# Mutating a nanobody against a CesT family chaperone

The target was a bacterial Tir chaperone protein (CesT) family protein.

Target sequence: MQDLSPFHRTAMMLLRHIRLDAPQPAADQHTFMLTIDSRYSLSLAVIDETDWYLSANAGELPHINQNNELLQKVLKLNTLTQLSGQPVISLNEKNEWVIWSRLSLNGTEDSHIIELFEYILKSADYLLDLH

Starting nanobody, numbered sequentially: EVQLVESGGGLVQPGGSLRLSCAASGFTFSRYFMSWVRQAPGKGLEWIGRISTYGGTNYNPSLESLVTISRDNSKNTLYLQMNSLRAEDTATYYCARESPFSYGLKGPDGLDVWGQGTTVTVSS

Modelled complex:
């Protein structure tokens, strides 16, 4: 049986950081899902006993998918970072743009997790505003 | 047009405090990370720190105890609070907008729009 308390603490910290109140999660809750500003969805989820992820889903963005210059611009954002995780900007099987990163349940300072989180949210906004 | 305008500089005595302001226009301020940079006379640019869209801050470690960056998104304004000022804090202070492509870079190379600066002189 997996102890989800570290995941719950981290998830609740991130939601409070963006000024969202959430009810105390159930002990067996593996996922937090919500919509940000009616613009994109955010998922925080446990992967396995050691890892979790955070993901922003900006949806299908045909104005990018059908424009080679914008596609190249977005792909260039997939570069090595000075963040504590390496975010990935990609399409899922439904052709939705997702920005996500995998993290260990232990071993990363809260301030570094927050920095990565804000980058992922900024990237979702950037994709939605790209023209 | 995208503009950043600093204000609040001037003459201050050693040990004093000063709050600088930066008024932003021409872009959606609340969606950009913002930074402060300074340049002492005859010296290179020194990055002070940045603030994210939700208020997370990162500072130059050498300045962290002396400065606080804050923002008010409703007023499109960035702030720099400086305390316990010393003669070596004499500089031109610049407000700057972080490029979307900076990707966690902590320094002046990731900044795409700059203000004209405001001068702070610390004199005994």
């Amino acid at each position: 049986m997996q102890d989800l308390s570290p995941f719950h603490r981290t998830a609740m910290m991130l939601l409070r950081h963006i000024r969202l109140d959430a009810p105390q999660p159930a002990a067996d809750q593996h996922t937090f899902m919500l919509t940000i500003d009616s613009r994109y969805s955010l998922s925080l989820a446990v992967i396995d006993e050691t890892d979790w992820y955070l993901s922003a889903n900006a949806g299908e963005l045909p104005h990018i998918n059908q424009n080679n210059e914008l596609l190249q611009k977005v792909l260039k954002l997939n570069t090595l970072t000075q963040l504590s995780g390496q975010p990935v900007i990609s399409l899922n099987e439904k052709n939705e743009w997702v920005i996500w990163s995998r993290l260990s349940l232990n071993g990363t300072e809260d301030s570094h997790i927050i920095e990565l989180f804000e980058y992922i949210l900024k990237s979702a906004d950037y994709l939605l505003d790209l023209h | 047009e995208v503009q950043l305008v600093e204000s609040g500089g001037g003459l201050v005595q050693p040990g004093g405090s000063l709050r600088l302001s930066c008024a932003a226009s021409g872009f959606t301020f609340s969606r950009y990370f913002m930074s402060w940079v300074r340049q002492a006379p005859g010296k290179g640019l020194e990055w002070i720190g940045r603030i994210s869209t939700y208020g997370g801050t990162n500072y130059n470690p050498s300045l962290e105890s002396l400065v606080t960056i804050s923002r008010d998104n409703s007023k499109n304004t960035l702030y720099l609070q400086m305390n316990s000022l010393r003669a070596e804090d004499t500089a031109t202070y610049y407000c700057a907008r972080e490029s979307p492509f900076s990707y966690g870079l902590k320094g002046p190379d990731g900044l795409d729009v700059w203000g004209q600066g405001t001068t702070v002189t610390v004199s005994s």

All structures and binding effects here were computed, and none was tested experimentally.

## 1. G56T/F101M

Basically, G56T in CDR2 plus F101M in CDR3 moved predicted binding neither way. Neither the starting nanobody nor this mutant could be placed reliably on the target, so there were no contacts to compare. The start remained the running best.

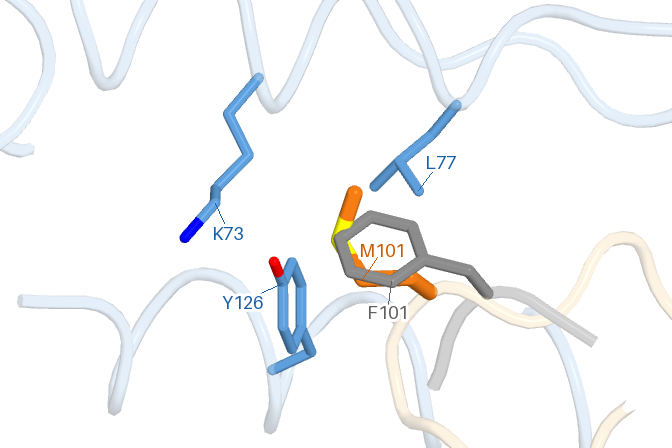
F101M near target K73, L77 and Y126, with the old side chain gray, the new one orange and target residues blue. In every panel, a dashed line is a polar contact in that particular model; only those that persist from model to model count as bonds in the text.

## 2. S99G

It would seem that S99G left predicted affinity lower. Glycine may have made CDR3 floppier, but without a trustworthy pose for either version, that was only a guess.

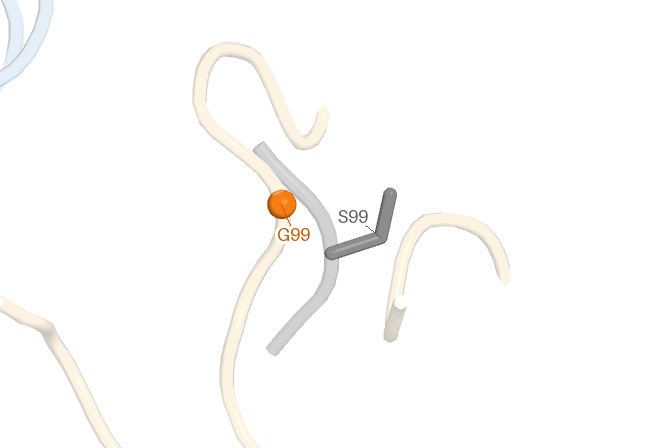
S99G, with no target residue close enough to draw.

## 3. E98Q

Modeling suggested that E98Q, versus the running best, loosened binding. It removed a negative charge from CDR3 while keeping roughly the same shape. The binding mode was still uncertain, so contacts could not explain the drop.

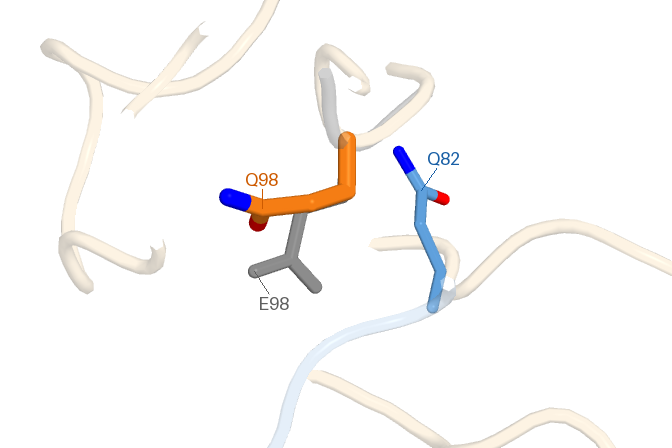
E98Q near target Q82, with the old binder laid onto the new pose.

## 4. Y103S

Basically, Y103S pushed predicted binding downward. Replacing a CDR3 aromatic ring with a small polar group plausibly removed useful packing surface, although neither version had a dependable pose.

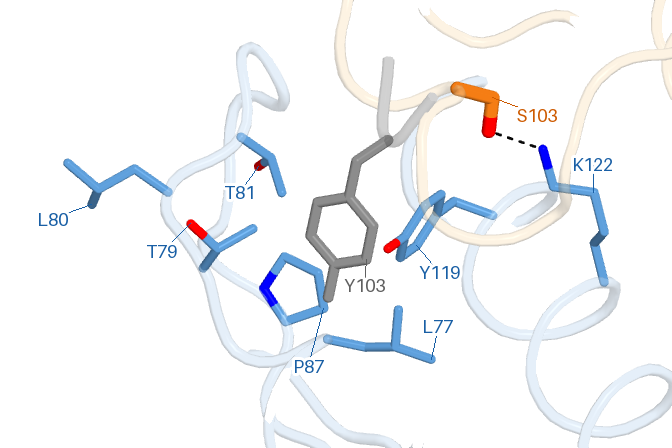
Y103S among target L77, T79, L80, T81, P87 and Y119.

## 5. S52L

It would seem that S52L left predicted affinity higher. The nanobody now had a credible pose, with this CDR2 leucine resting against I114, E115 and E118 on a target helix. Leucine can cover both an isoleucine and the hydrocarbon stems of glutamates, which probably gave it a grip that serine lacked. This mutant became the running best.

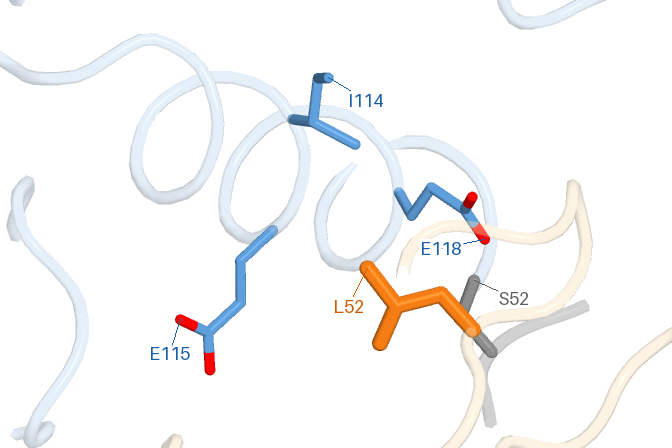
S52L beside target I114, E115 and E118.

## 6. Y54F

Modeling suggested that Y54F loosened binding relative to the running best. In CDR2, Y54 had leaned on target H17, I18 and E118, with a backbone hydrogen bond to E118. Phenylalanine kept the ring, yet the pose became uncertain. The hydroxyl therefore seemed to matter, though no specific contact explained why.

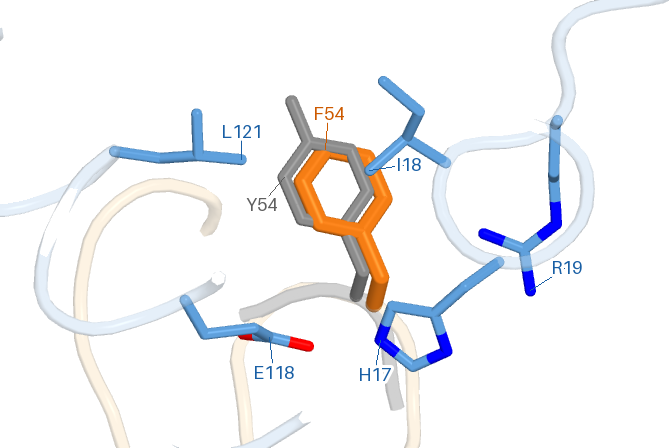
Y54F near target H17, I18, R19, E118 and L121.

## 7. R31K/F33G

Basically, R31K/F33G in CDR1 pushed predicted binding sharply downward. R31 had lain against target D125 and formed a salt bridge with D129, while F33 had covered target E118 and K122. The mutant had no reliable placement. Since lysine kept the charge, losing the ring was the likelier cause, but neither mutation was tried alone.

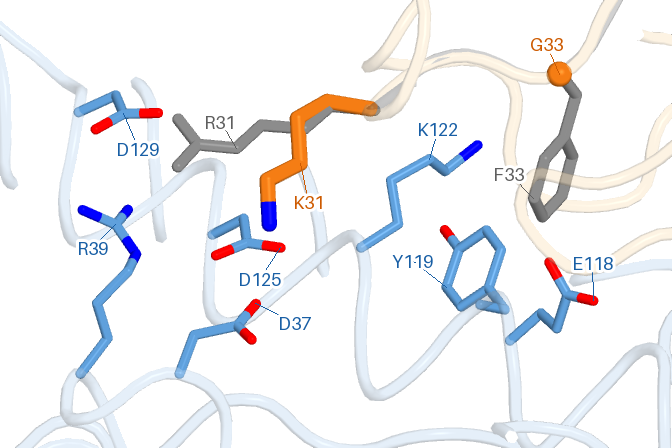
R31K/F33G laid onto the earlier design's pose, near target R39, E118, K122, D125 and D129.

## 8. T53V/Y54K

It would seem that T53V/Y54K left predicted affinity far lower. Binder T53 had held target E118 through both backbone and side-chain hydrogen bonds, and valine has no hydroxyl for the latter. Lysine also removed the ring lying against target H17 and I18. Either CDR2 change could have accounted for the pose becoming unreliable.

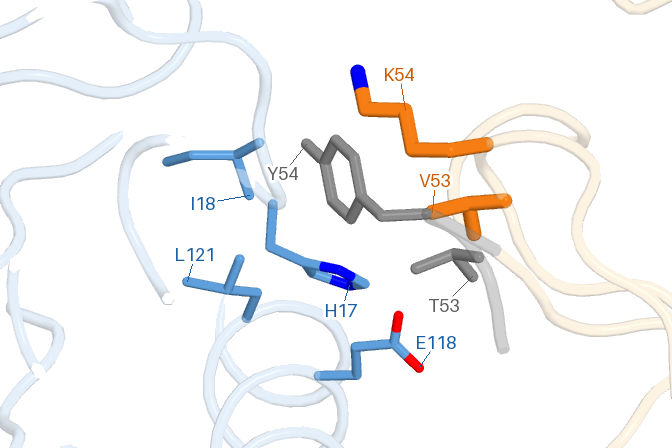
T53V/Y54K near target H17, I18, E118 and L121.

## 9. P100Q

The modeled complex suggested that P100Q, versus the running best, tightened binding. The CDR3 proline had only grazed target K122. Glutamine settled against K122 and Y126 and made a backbone hydrogen bond to K122, while binder Y54 gained contact with target L121. A longer side chain and a freer backbone probably helped the loop meet this helix. P100Q was carried forward with S52L.

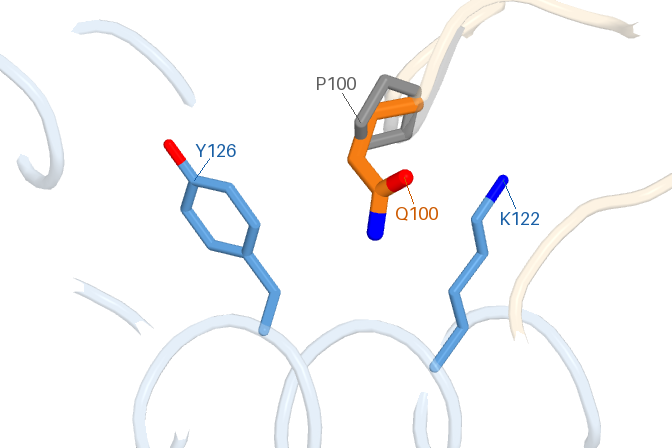
P100Q beside target K122 and Y126.

## 10. R50K/G56S

Basically, R50K/G56S in CDR2 pushed predicted binding upward. K50 kept arginine's salt bridge to target E115, and S56, like glycine, only brushed target H17 and I114. Around target E115, binder F33 gained packing and N58 a hydrogen bond, though binder E98 brought a like charge close.

Meanwhile, binder Y54 lost contact with target L121, binder F101 with target Y119, and binder Q100 gave up its backbone bond to target K122. A better fit around E115 may have outweighed those losses. Neither mutation could be credited alone, and both joined the running best.

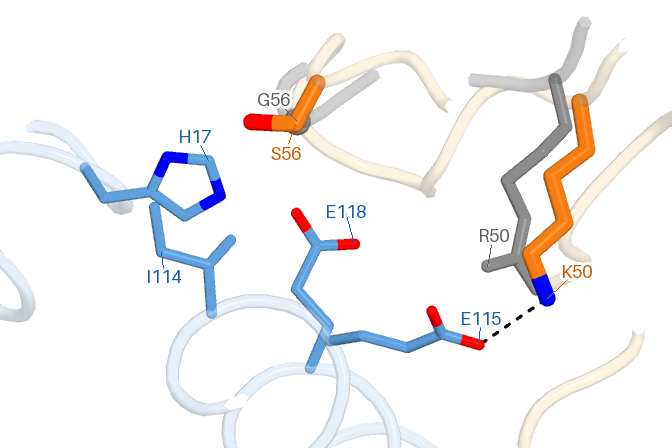
R50K/G56S near target H17, I114, E115 and E118.

## 11. Y54R/S102R

It would seem that Y54R/S102R left predicted affinity much lower. R54 retained the contacts with target I18 and E118 but lost H17. In CDR3, R102 merely skimmed target T79, L80 and Y119, where serine had skimmed Y119. Binder Q100 also lost its hydrogen bonds to target Y119, K122 and S123, so one or both arginines may have unseated the loop.

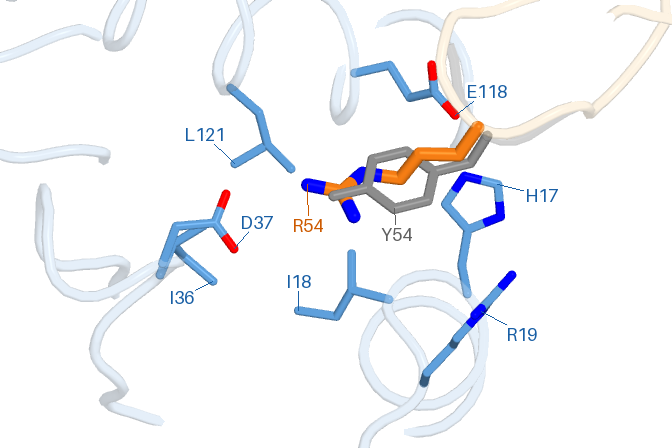
Y54R near target H17, I18, R19, D37 and E118.

## 12. Q100W

The modeled complex suggested that Q100W greatly loosened binding. Glutamine had made a backbone hydrogen bond to target Y119 and further hydrogen bonds to K122 and S123. Tryptophan lay against target K122 and Y126 with none of those bonds, and neighboring binder F101 lost target K73 and K76. The indole was probably too bulky for this spot.

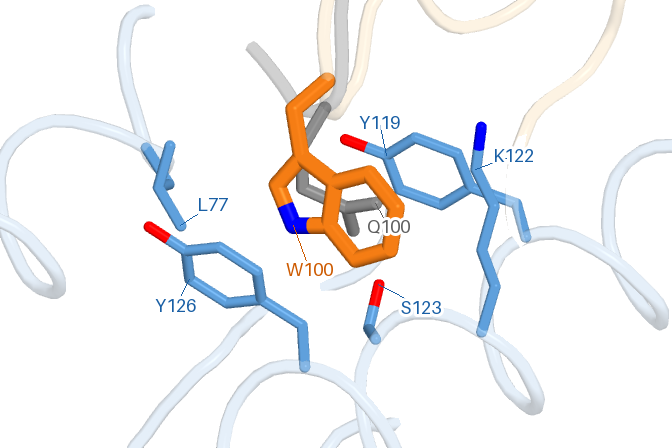
Q100W among target L77, Y119, K122, S123 and Y126.

## 13. Y54R/G104K

Basically, Y54R/G104K sent predicted binding steeply downward, and no convincing pose remained. The Y54 ring was again removed from target H17 and I18. In CDR3, G104 had sat just within reach of target L83 and E115, where lysine may have lacked room despite the nearby acid. The two effects could not be separated.

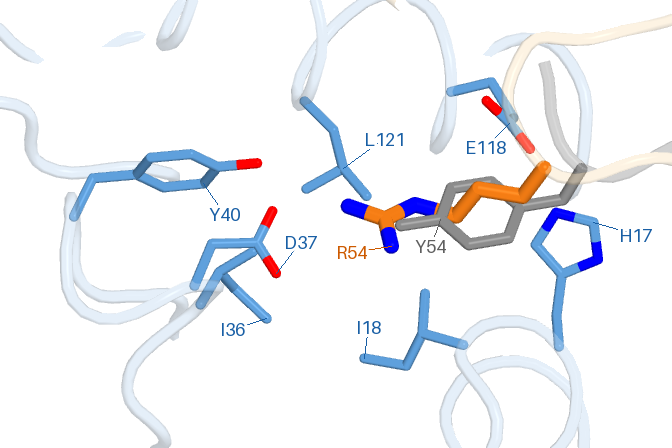
Y54R near target H17, I18, I36, Y40 and E118.

## 14. L52S/S56G

It would seem that L52S/S56G, which restored two starting residues, left predicted affinity far lower. L52 had covered target E115 and E118, whereas S56 had made only glancing contact with target H17 and I114. The pose became uncertain again. Together with mutant 5, this pointed toward the leucine, without excluding a role for S56.

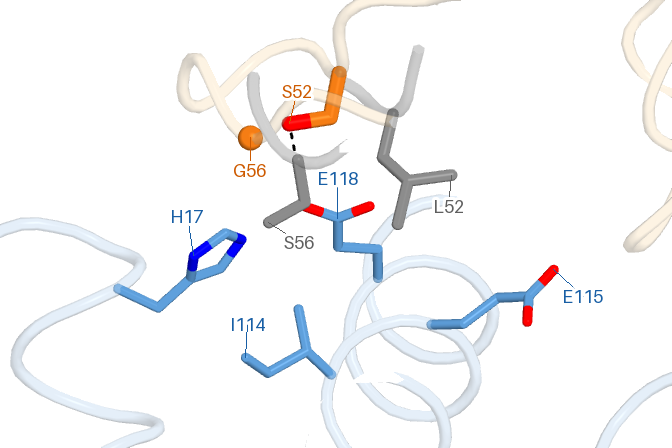
L52S/S56G near target H17, I114, E115 and E118.

## 15. Q100I/F101Y

The modeled complex suggested that Q100I/F101Y left binding about unchanged, and the running best stayed. I100 lost the hydrogen bonds to target K122 and S123, but kept the backbone bond to Y119 and nestled against L77, K122 and Y126. Y101 held target K76 and L77 but not K73, and binder F33 lost target E115. Hydrophobic packing may have compensated for the missing polar contacts.

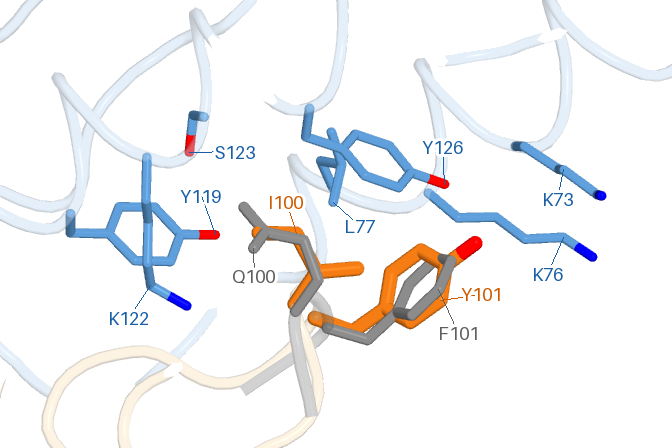
Q100I/F101Y among target K73, K76, L77, Y119, K122, S123 and Y126.

## 16. R31Y

Basically, R31Y drove predicted binding far downward. In the running best, R31 formed salt bridges with target D125 and D129, despite lying near the positive target R39. Neutral tyrosine could not replace those bridges, and the mutant had no dependable pose. This acidic patch appeared to need a positive partner.

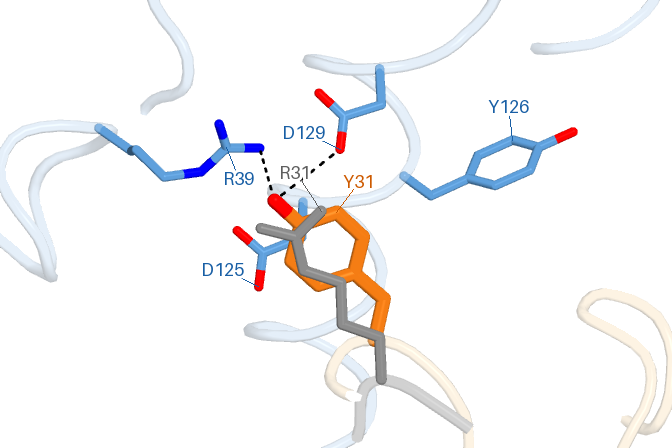
R31Y near target R39, D125, Y126 and D129.

## 17. Y103N

It would seem that Y103N left predicted affinity much lower. Tyrosine had sat among target L83, Q86, P87, L116 and Y119 and hydrogen-bonded to H112. Asparagine instead met target T79 and T81, with a backbone-to-backbone bond to Q82. Binder K106 gained a salt bridge to target E115, but binder F33 and N58 lost their contacts there. The new polar interactions apparently could not repay vacating a largely hydrophobic site.

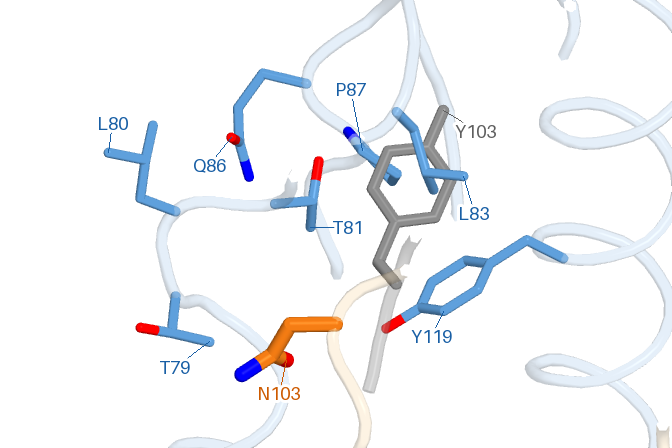
Y103N among target T79, T81, L83, Q86, P87 and Y119.

## 18. F101D

The modeled complex suggested that F101D, versus the running best, loosened binding. Phenylalanine had rested on target K73, K76 and L77, whereas aspartate touched Y126 and paired with neither lysine. That patch seemed to prefer a ring against its hydrocarbon surfaces. Binder K50 and E98 gained hydrogen bonds to target Y119, and E98 a salt bridge to target K122, but binder Q100 lost its backbone bond to Y119 and binder F33 its contact with target E115.

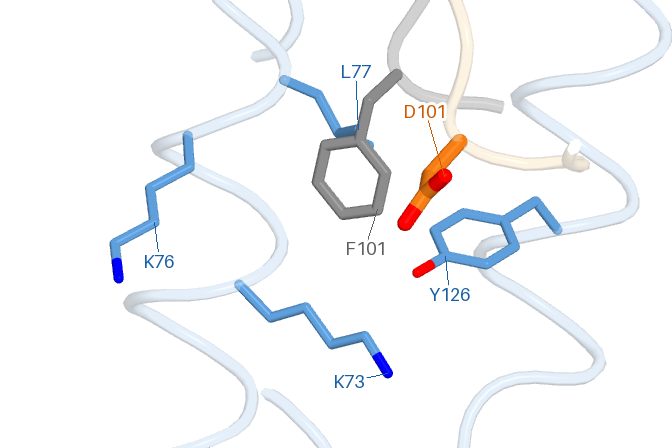
F101D near target K73, K76, L77 and Y126.

## The final design and what the target wanted

The overall best was mutant 10, carrying R50K/S52L/G56S/P100Q. It was predicted to bind far better than the start, with moderate confidence in the interface.

Final sequence: EVQLVESGGGLVQPGGSLRLSCAASGFTFSRYFMSWVRQAPGKGLEWIGKILTYGSTNYNPSLESLVTISRDNSKNTLYLQMNSLRAEDTATYYCARESQFSYGLKGPDGLDVWGQGTTVTVSS

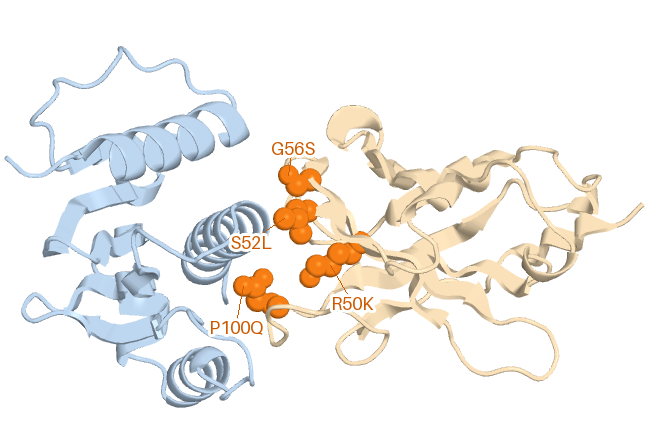
The whole final complex, with the target pale blue, the binder pale orange and side chains differing from the start as orange spheres.

The predictions favored a binder that followed the target's helical stretch from I114 to D129. In CDR1, that meant positive R31 facing target D125 and D129, and probably an aromatic at 33. In CDR2, it meant hydrophobic L52 and tyrosine at 54, with K50, T53 and N58 supplying polar partners for target E115 and E118. In CDR3, it meant glutamine at 100, an aromatic at 101 and tyrosine at 103, although I100 paired with Y101 did about as well.

The predictions argued against tryptophan at binder position 100, aspartate at 101, small polar residues at 52 or 103, and tyrosine at 31. Every mutant that replaced Y54 also fared worse, even the one with phenylalanine.